# Nanobody variants at a helix and strand of UPF0102 protein KC474_07360

The target is UPF0102 protein KC474_07360 from unclassified Cyanobacteriota, possibly a single domain of it.

Target sequence: MTRNRQWLGRYGETVALRYVQSERGFTILDTNWRDGRRGELDIVAFDDNRLRLRFIEVKTRRTTQFGHPAEAVNTSKQDTIRHLAQAYITQRQGILPQYRDVSFDIISIQLDAQHTHQIEYLESAF

Starting nanobody sequence: QVQLQESGGGLVQAGGSLRLSCAASGSFFSGNAMGWYRQAPGKEREFVAGIITDTLIIYADSVKGRFTISRDNDTVYLQMNSLKPEDTAVYYCAAFRFIRGRVYRVRAYWGQGTQVTVSS

Backbone model:
Amino acid sequence: MTRNRQWLGRYGETVALRYVQSERGFTILDTNWRDGRRGELDIVAFDDNRLRLRFIEVKTRRTTQFGHPAEAVNTSKQDTIRHLAQAYITQRQGILPQYRDVSFDIISIQLDAQHTHQIEYLESAF
Amino acid sequence: QVQLQESGGGLVQAGGSLRLSCAASGSFFSGNAMGWYRQAPGKEREFVAGIITDTLIIYADSVKGRFTISRDNDTVYLQMNSLKPEDTAVYYCAAFRFIRGRVYRVRAYWGQGTQVTVSS
């Protein structure tokens, strides 16, 4: 199956940011944050109500899902995201809002044939 | 439905500038996301820039520092500076409308595109 990841990924990130800010009410701290060549955090957000620092991975798909949405982020990617989150916190020490815990969430955006897309938010997906 | 109309494309020499604009008809679009995409011949469509608010903006790495996206209500703009031949493409405006229901949905709307050609 042909993969249109290049434009779908960035399209999904734009949609996800709108969703996170407006539908969930989280404060966006960073987008597309990189730690050198080690990788990228898609969205870093702060949930004021729960005092929770949320690291959100965005997945956009054109076809029917392969398995559970959380399974779209494999173990190796999960480990990478955890390491990037640790680096992020270390580098932002002293400027992050006070938080009690951290979560690793997934936003899944599934395309359908009519240009209407479903958004699924998986809190603490890994 | 929402219709998007791009304007501002054309032919320009490398190093030059162009400003694209895109207006959404129907007064629908307060608070939603808009963006710009482009497609060169024989290539897949690629993201250029997206805007949610004046402070929530995303750029593709290839255009950071050269392009600036901005928005005035239902009109989105793309200021393109220091243009390169590799920026040659059809540029598409996109708008995204959130639809609340039992599940959250987003509907994407696309313009017809405007040609940008950068000669060396």
């Amino acid at each position: 199956m042909t993969r249109n990841r290049q434009w779908l990924g960035r399209y999904g990130e734009t949609v996800a940011l709108r969703y996170v800010q407006s539908e969930r009410g989280f404060t966006i701290l960073d987008t597309n944050w990189r730690d050198g060549r080690r990788g990228e955090l898609d969205i870093v957000a702060f949930d004021d109500n729960r005092l929770r620092l949320r690291f959100i991975e965005v997945k956009t798909r054109r076809t029917t899902q392969f398995g559970h949405p959380a399974e779209a982020v494999n173990t190796s990617k999960q480990d990478t995201i955890r390491h990037l989150a640790q680096a992020y916190i270390t580098q932002r020490q002293g400027i992050l809002p006070q938080y009690r815990d951290v979560s690793f969430d997934i936003i899944s955006i599934q395309l359908d044939a009519q240009h209407t897309h479903q958004i699924e938010y998986l809190e603490s997906a890994f | 439905q929402v219709q998007l109309q791009e304007s501002g494309g054309g032919l320009v020499q490398a190093g030059g500038s162009l400003r694209l604009s895109c207006a959404a008809s129907g007064s629908f679009f307060s608070g939603n996301a808009m963006g710009w995409y482009r497609q060169a011949p024989g290539k897949e469509r690629e993201f250029v820039a997206g805007i949610i608010t004046d402070t929530l903006i995303i750029y593709a790495d290839s255009v950071k520092g050269r392009f600036t996206i901005s928005r005035d209500n239902d009109t989105v703009y793309l200021q393109m500076n220091s243009l390169k031949p590799e920026d040659t493409a059809v540029y598409y405006c996109a708008a995204f409308r959130f639809i609340r229901g039992r599940v959250y949905r987003v509907r994407a709307y696309w313009g017809q595109g405007t040609q940008v050609t950068v000669s060396s």

The site comprises a target helix (W7 to E23), nearby I28, and a segment from H115 to I119 that is mostly strand. The nanobody's framework and CDR loops cover the helix, while CDR3 also pairs with the strand through backbone hydrogen bonds. Numbering is sequential along each chain and follows no antibody scheme.

All structures and binding effects here are computed predictions, not experimental measurements. Each variant is made from and compared with the template, the best design so far. Edited residues belong to the nanobody, and their contact partners belong to the target.

## Loop contacts near the end of the helix

L56N changes a CDR2 leucine that rests against target I28. The variant is predicted to bind worse, and its placement is uncertain. A polar amide is probably a poor partner for isoleucine.

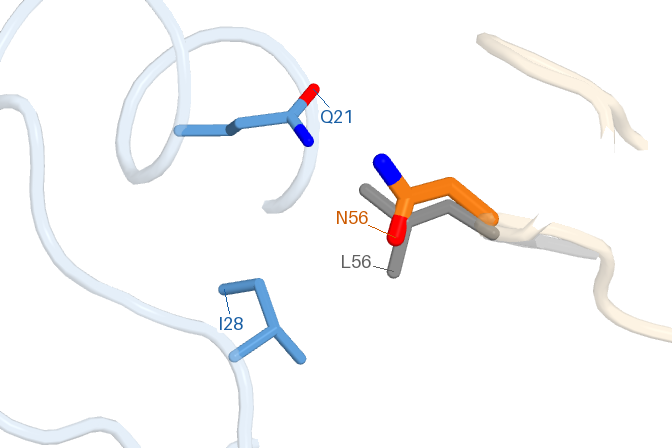
L56N overlaid on the template's pose near target Q21 and I28, with the old side chain gray, the new one orange and target residues blue. Here and below, any dashes link polar atoms that lie close in one sampled model; the discussion ignores those that don't recur across predictions.

T53S shortens a CDR2 residue lying against Q21, and R107K alters a CDR3 residue that grazes H115 and T116. The pair comes out behind in the prediction. No reliable pose emerges to show why such conservative edits would matter.

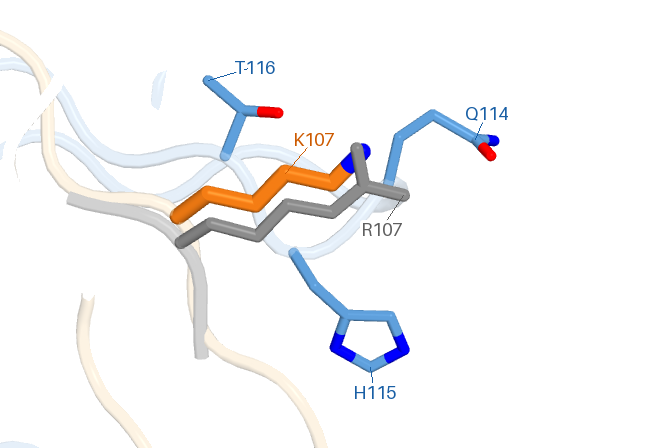
R107K beside target Q114, H115 and T116.

N32W enlarges a CDR1 residue in marginal contact with R18, while R100T replaces the CDR3 arginine that forms a salt bridge with E23. Predicted binding is weaker, with no dependable pose. Threonine cannot keep the charge pair, although the bulky tryptophan could also be responsible.

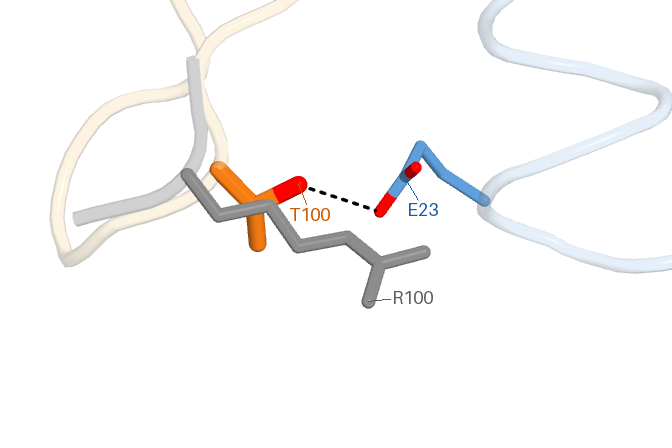
R100T near target E23.

## The CDR3 pairing with the target strand

M34A changes a CDR1 residue with no steady target contact. It comes with Y104Q, at a tyrosine that lies against Y19 and E23 and pairs with the I119 backbone. The modelled interface improves greatly, and this variant becomes the template. Q104 keeps the backbone pairing and Y19 packing, leaves E23, and gains a hydrogen bond to Y19. That bond may help, but A34, still out of contact, could act indirectly through the fold.

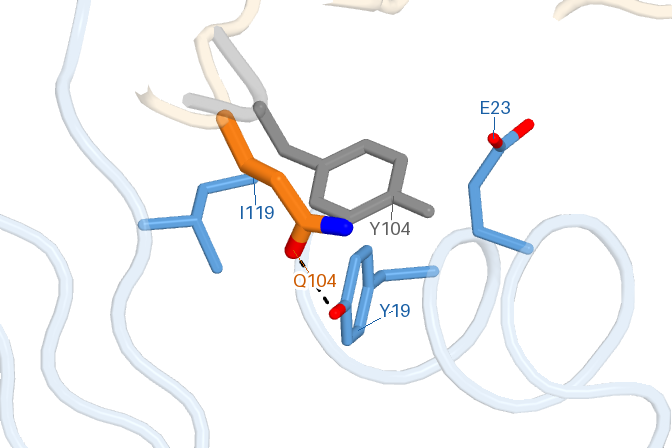
Y104Q among target Y19, E23 and I119.

Q104R replaces this glutamine on Y19 and I119, and A108S changes an alanine whose backbone bonds to H115. Together they are predicted to be strongly deleterious. The complex is not modelled reliably, and either edit could disturb its end of the backbone pairing.

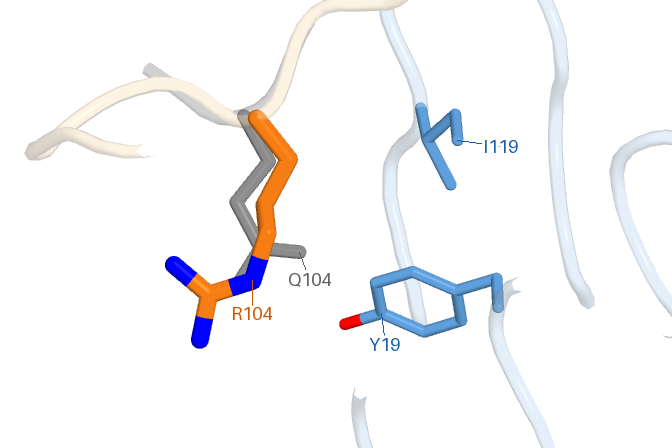
Q104R next to target Y19 and I119.

Q104Y restores the tyrosine beside Y19, and R105E reverses the charge of a residue resting on T116. The variant is predicted to bind worse. Y104 regains E23 but loses the hydrogen bond to Y19, while E105 still touches T116. Elsewhere, nanobody Y37 leaves W7, T53 and V106 gain hydrogen bonds to Q21 and H117, and A108 meets Y11. The result fits a preference for glutamine at 104, but the charge reversal prevents a firm assignment.

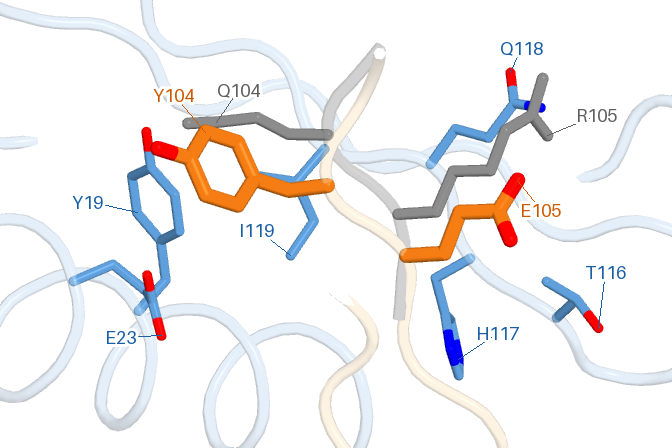
Q104Y and R105E with target Y19, E23 and T116 to I119.

V106S replaces a valine that sits against H117 and I119 and pairs with the H117 backbone. Predicted binding is much weaker, and the pose is unresolved. Serine probably supplies too little nonpolar surface, and it favors strand geometry less than valine does.

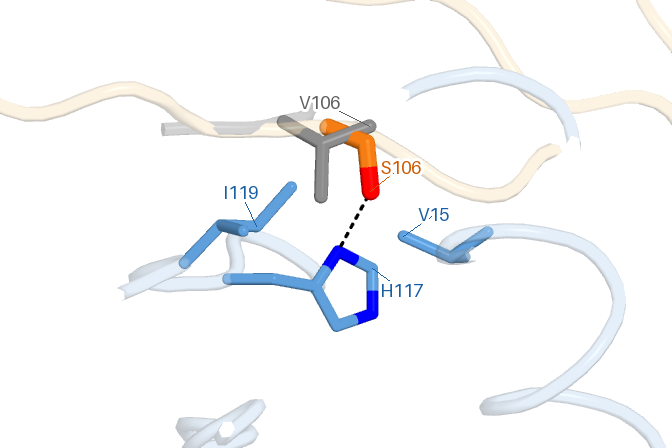
V106S near target V15, H117 and I119.

## The CDR2 hydrophobic patch

L56F puts an aromatic ring in place of the leucine on I28. It comes out far behind in the prediction, without a trustworthy pose. Since asparagine also fares poorly here, the position appears to need leucine's size and shape as well as its hydrophobicity.

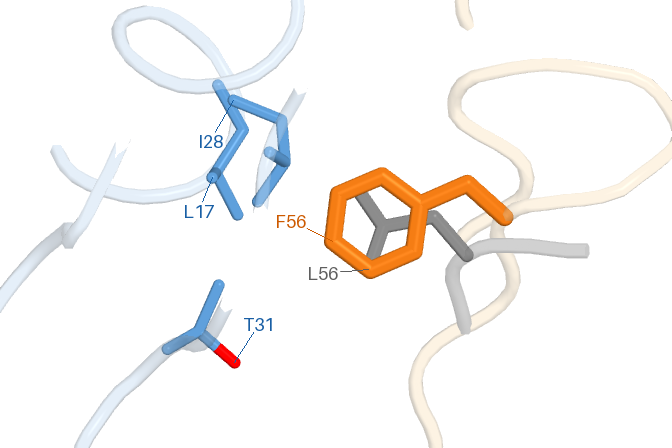
L56F beside target L17, I28 and T31.

I52D is combined with the same L56F edit at I28. The original I52 packs against T14, L17 and R18, and its backbone hydrogen-bonds to R18. The pair is predicted to bind much worse and cannot be placed with confidence. Burying a carboxylate could be costly, but L56F alone already gives a large predicted loss.

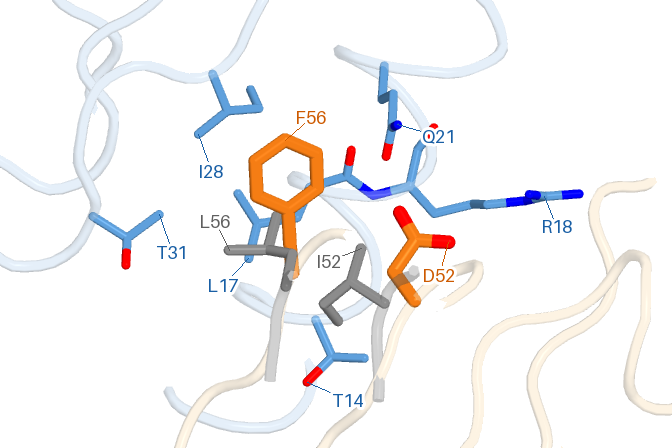
I52D and L56F with target T14, L17, R18, Q21, I28 and T31.

## CDR3 between helix and strand

V106I enlarges the valine on H117 and I119, and R107K again changes the light contact with H115 and T116. The modelled interface deteriorates sharply, leaving no dependable pose. Isoleucine may crowd the site, although R107K also belongs to an earlier unfavorable pair.

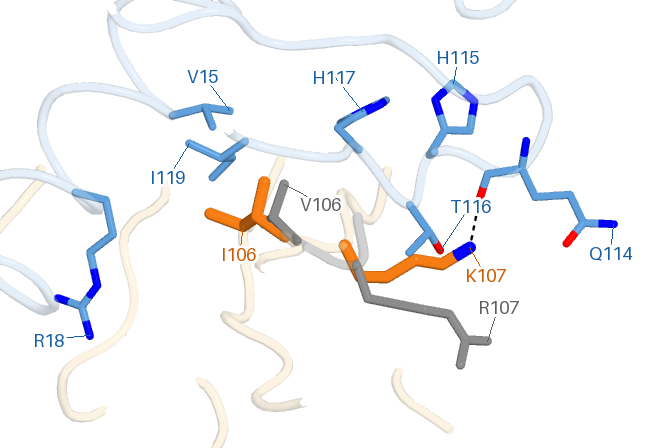
V106I and R107K near target V15, R18, Q114 to H117 and I119.

N32P introduces proline at the faint R18 contact, and Q104R again replaces the glutamine on Y19 and I119. Predicted binding is far weaker, and the placement is uncertain. Arginine at 104 now appears in two strongly unfavorable pairs, but proline could independently distort CDR1.

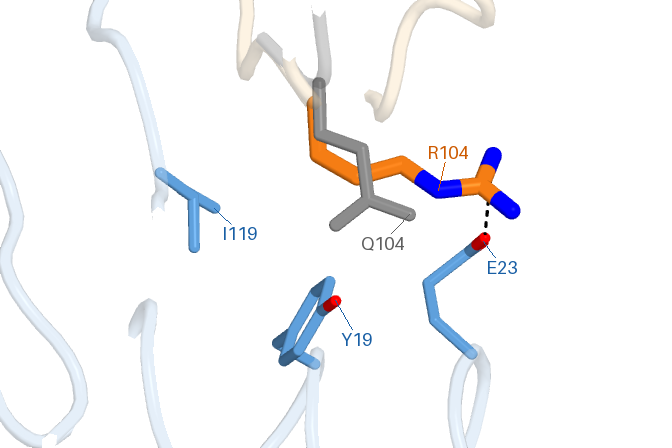
Q104R among target Y19, E23 and I119.

Q104V and V106H change the residues paired with the I119 and H117 backbones, respectively. This combination is predicted to be highly deleterious and yields no reliable complex. Valine cannot make glutamine's side-chain bond to Y19, and histidine may be too large and polar for position 106.

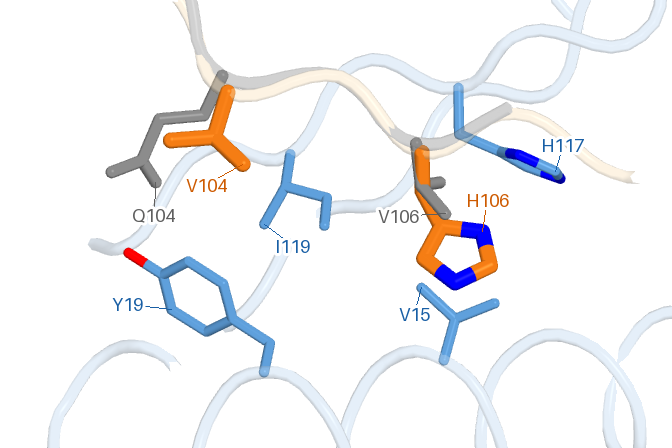
V106H and Q104V with target V15, Y19, H117 and I119.

F96I replaces a ring lying on T14, V15 and R18, while Q104T shortens the residue bonded to Y19. The pair is predicted to be about neutral, so the template stays. I96 contacts Y11 and V15, and nanobody L56 loses I28. T104 keeps the Y19 packing and I119 backbone pairing without the hydrogen bond to Y19. That bond therefore seems dispensable, unless the two edits offset each other.

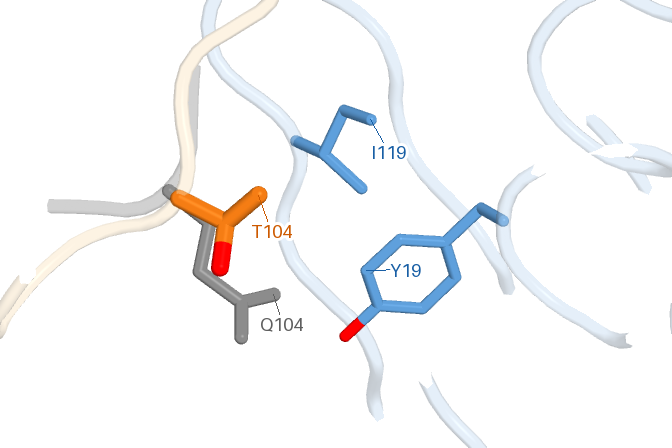
Q104T beside target Y19 and I119.

F98W enlarges a phenylalanine nestled among V15, R18, Y19, E23 and I119, and R105N shortens the residue on T116. The variant falls far behind in the prediction, with an unresolved pose. Tryptophan may overfill this enclosed site, though a contribution from R105N cannot be excluded.

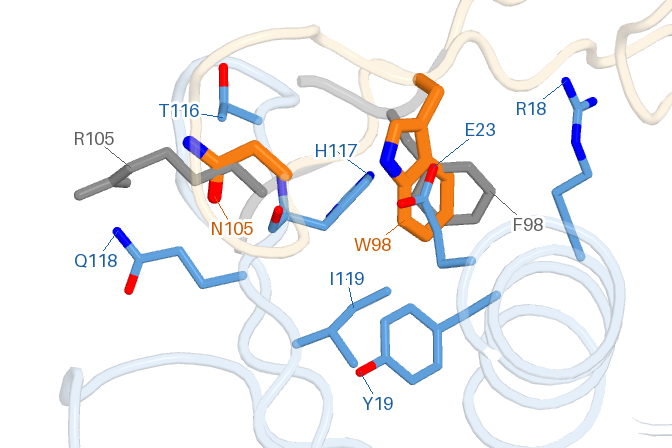
F98W and R105N with target R18, Y19, E23 and T116 to I119.

F98N places a small polar residue at the same junction of helix and strand. On its own it is predicted to bind far worse, and no convincing pose is found. Asparagine probably cannot fill the space or replace the ring's nonpolar contacts.

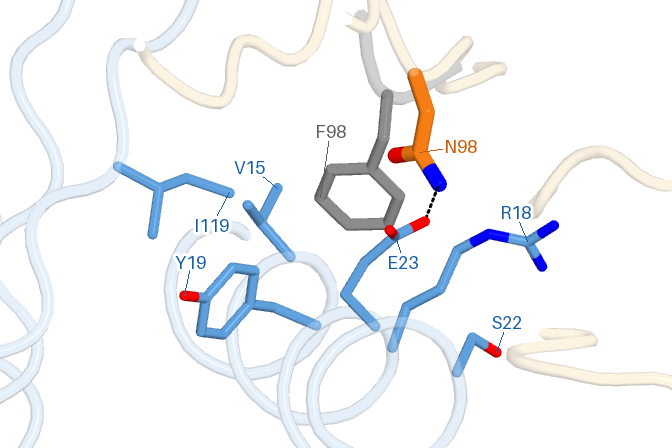
F98N among target V15, R18, Y19, S22, E23 and I119.

## The interface rim

T53S again shortens the threonine on Q21, now with V103T at a CDR3 valine resting on Q118. Predicted binding is much stronger, and the variant becomes the template. S53 hydrogen-bonds to Q21, while T103 only brushes Q118. Nanobody E44 gains contact with N4, and A108 settles against H115 and H117. Polar side chains may suit these positions next to glutamines, but neither edit is isolated. The earlier result with T53S may reflect R107K or the different template.

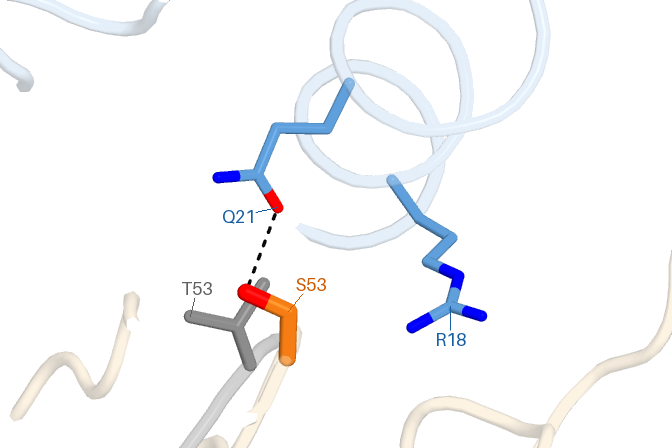
T53S near target R18 and Q21.

A108D adds a carboxylate to the residue that lies against H115 and H117 and bonds to the H115 backbone. It is predicted to be beneficial and is carried forward. D108 keeps the backbone bond, and both packs against and hydrogen-bonds to Y11, H115 and H117, while nanobody E44 leaves N4. The tyrosine hydroxyl and histidine rings can donate hydrogen bonds, which probably explains why a short acidic side chain fits.

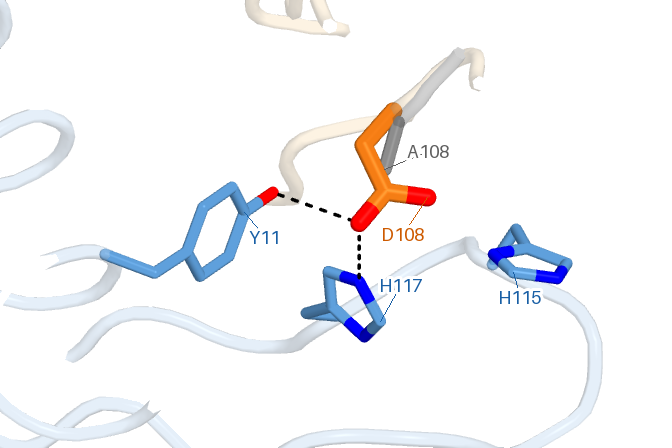
A108D with target Y11, H115 and H117.

## The resulting design and the target's preferences

The best design carries M34A, T53S, V103T, Y104Q and A108D. It is predicted to bind far better than the starting nanobody, with a confidently modelled interface.

Final nanobody sequence: QVQLQESGGGLVQAGGSLRLSCAASGSFFSGNAAGWYRQAPGKEREFVAGIISDTLIIYADSVKGRFTISRDNDTVYLQMNSLKPEDTAVYYCAAFRFIRGRTQRVRDYWGQGTQVTVSS

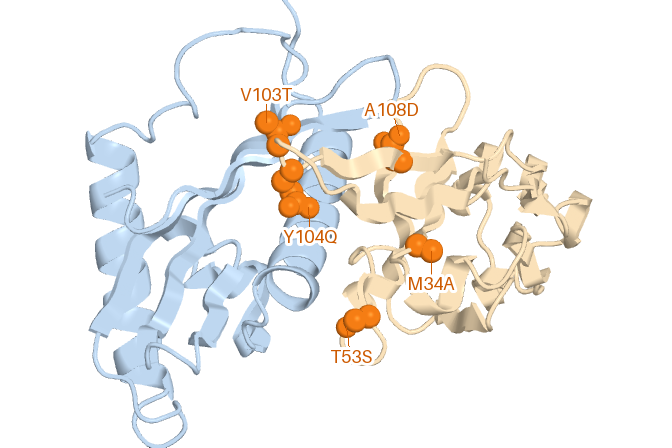
The whole final complex, with the target pale blue, the nanobody pale orange and side chains that differ from the start as orange spheres.

The predictions favor a CDR3 that pairs its backbone with target H115, H117 and I119, supported by closely fitted nonpolar side chains. On the nanobody, these are phenylalanine at 98 between helix and strand, valine at 106 against V15, H117 and I119, and leucine at 56 against L17 and I28. Nanobody I52 and F96 cover the helix, although isoleucine at 96 is tolerated alongside T104. Framework Y37, R45, F47 and W110 cover target W7, R10 and Y11, and remain untested.

Around this core, the predictions favor polar partners, most clearly aspartate at 108 for target Y11, H115 and H117. Support for serine at 53, threonine at 103, alanine at 34 and glutamine or threonine at 104 comes only from paired edits. In the final model, Q104 packs on Y19 without the hydrogen bond, and nanobody R100 retains its salt bridge with E23.

The clearest edits to avoid are small polar residues at 56, 98 or 106, and phenylalanine at 56. Larger side chains at 98 or 106, arginine at 104 and lysine at 107 also appear only in variants predicted to bind worse, though always alongside another edit.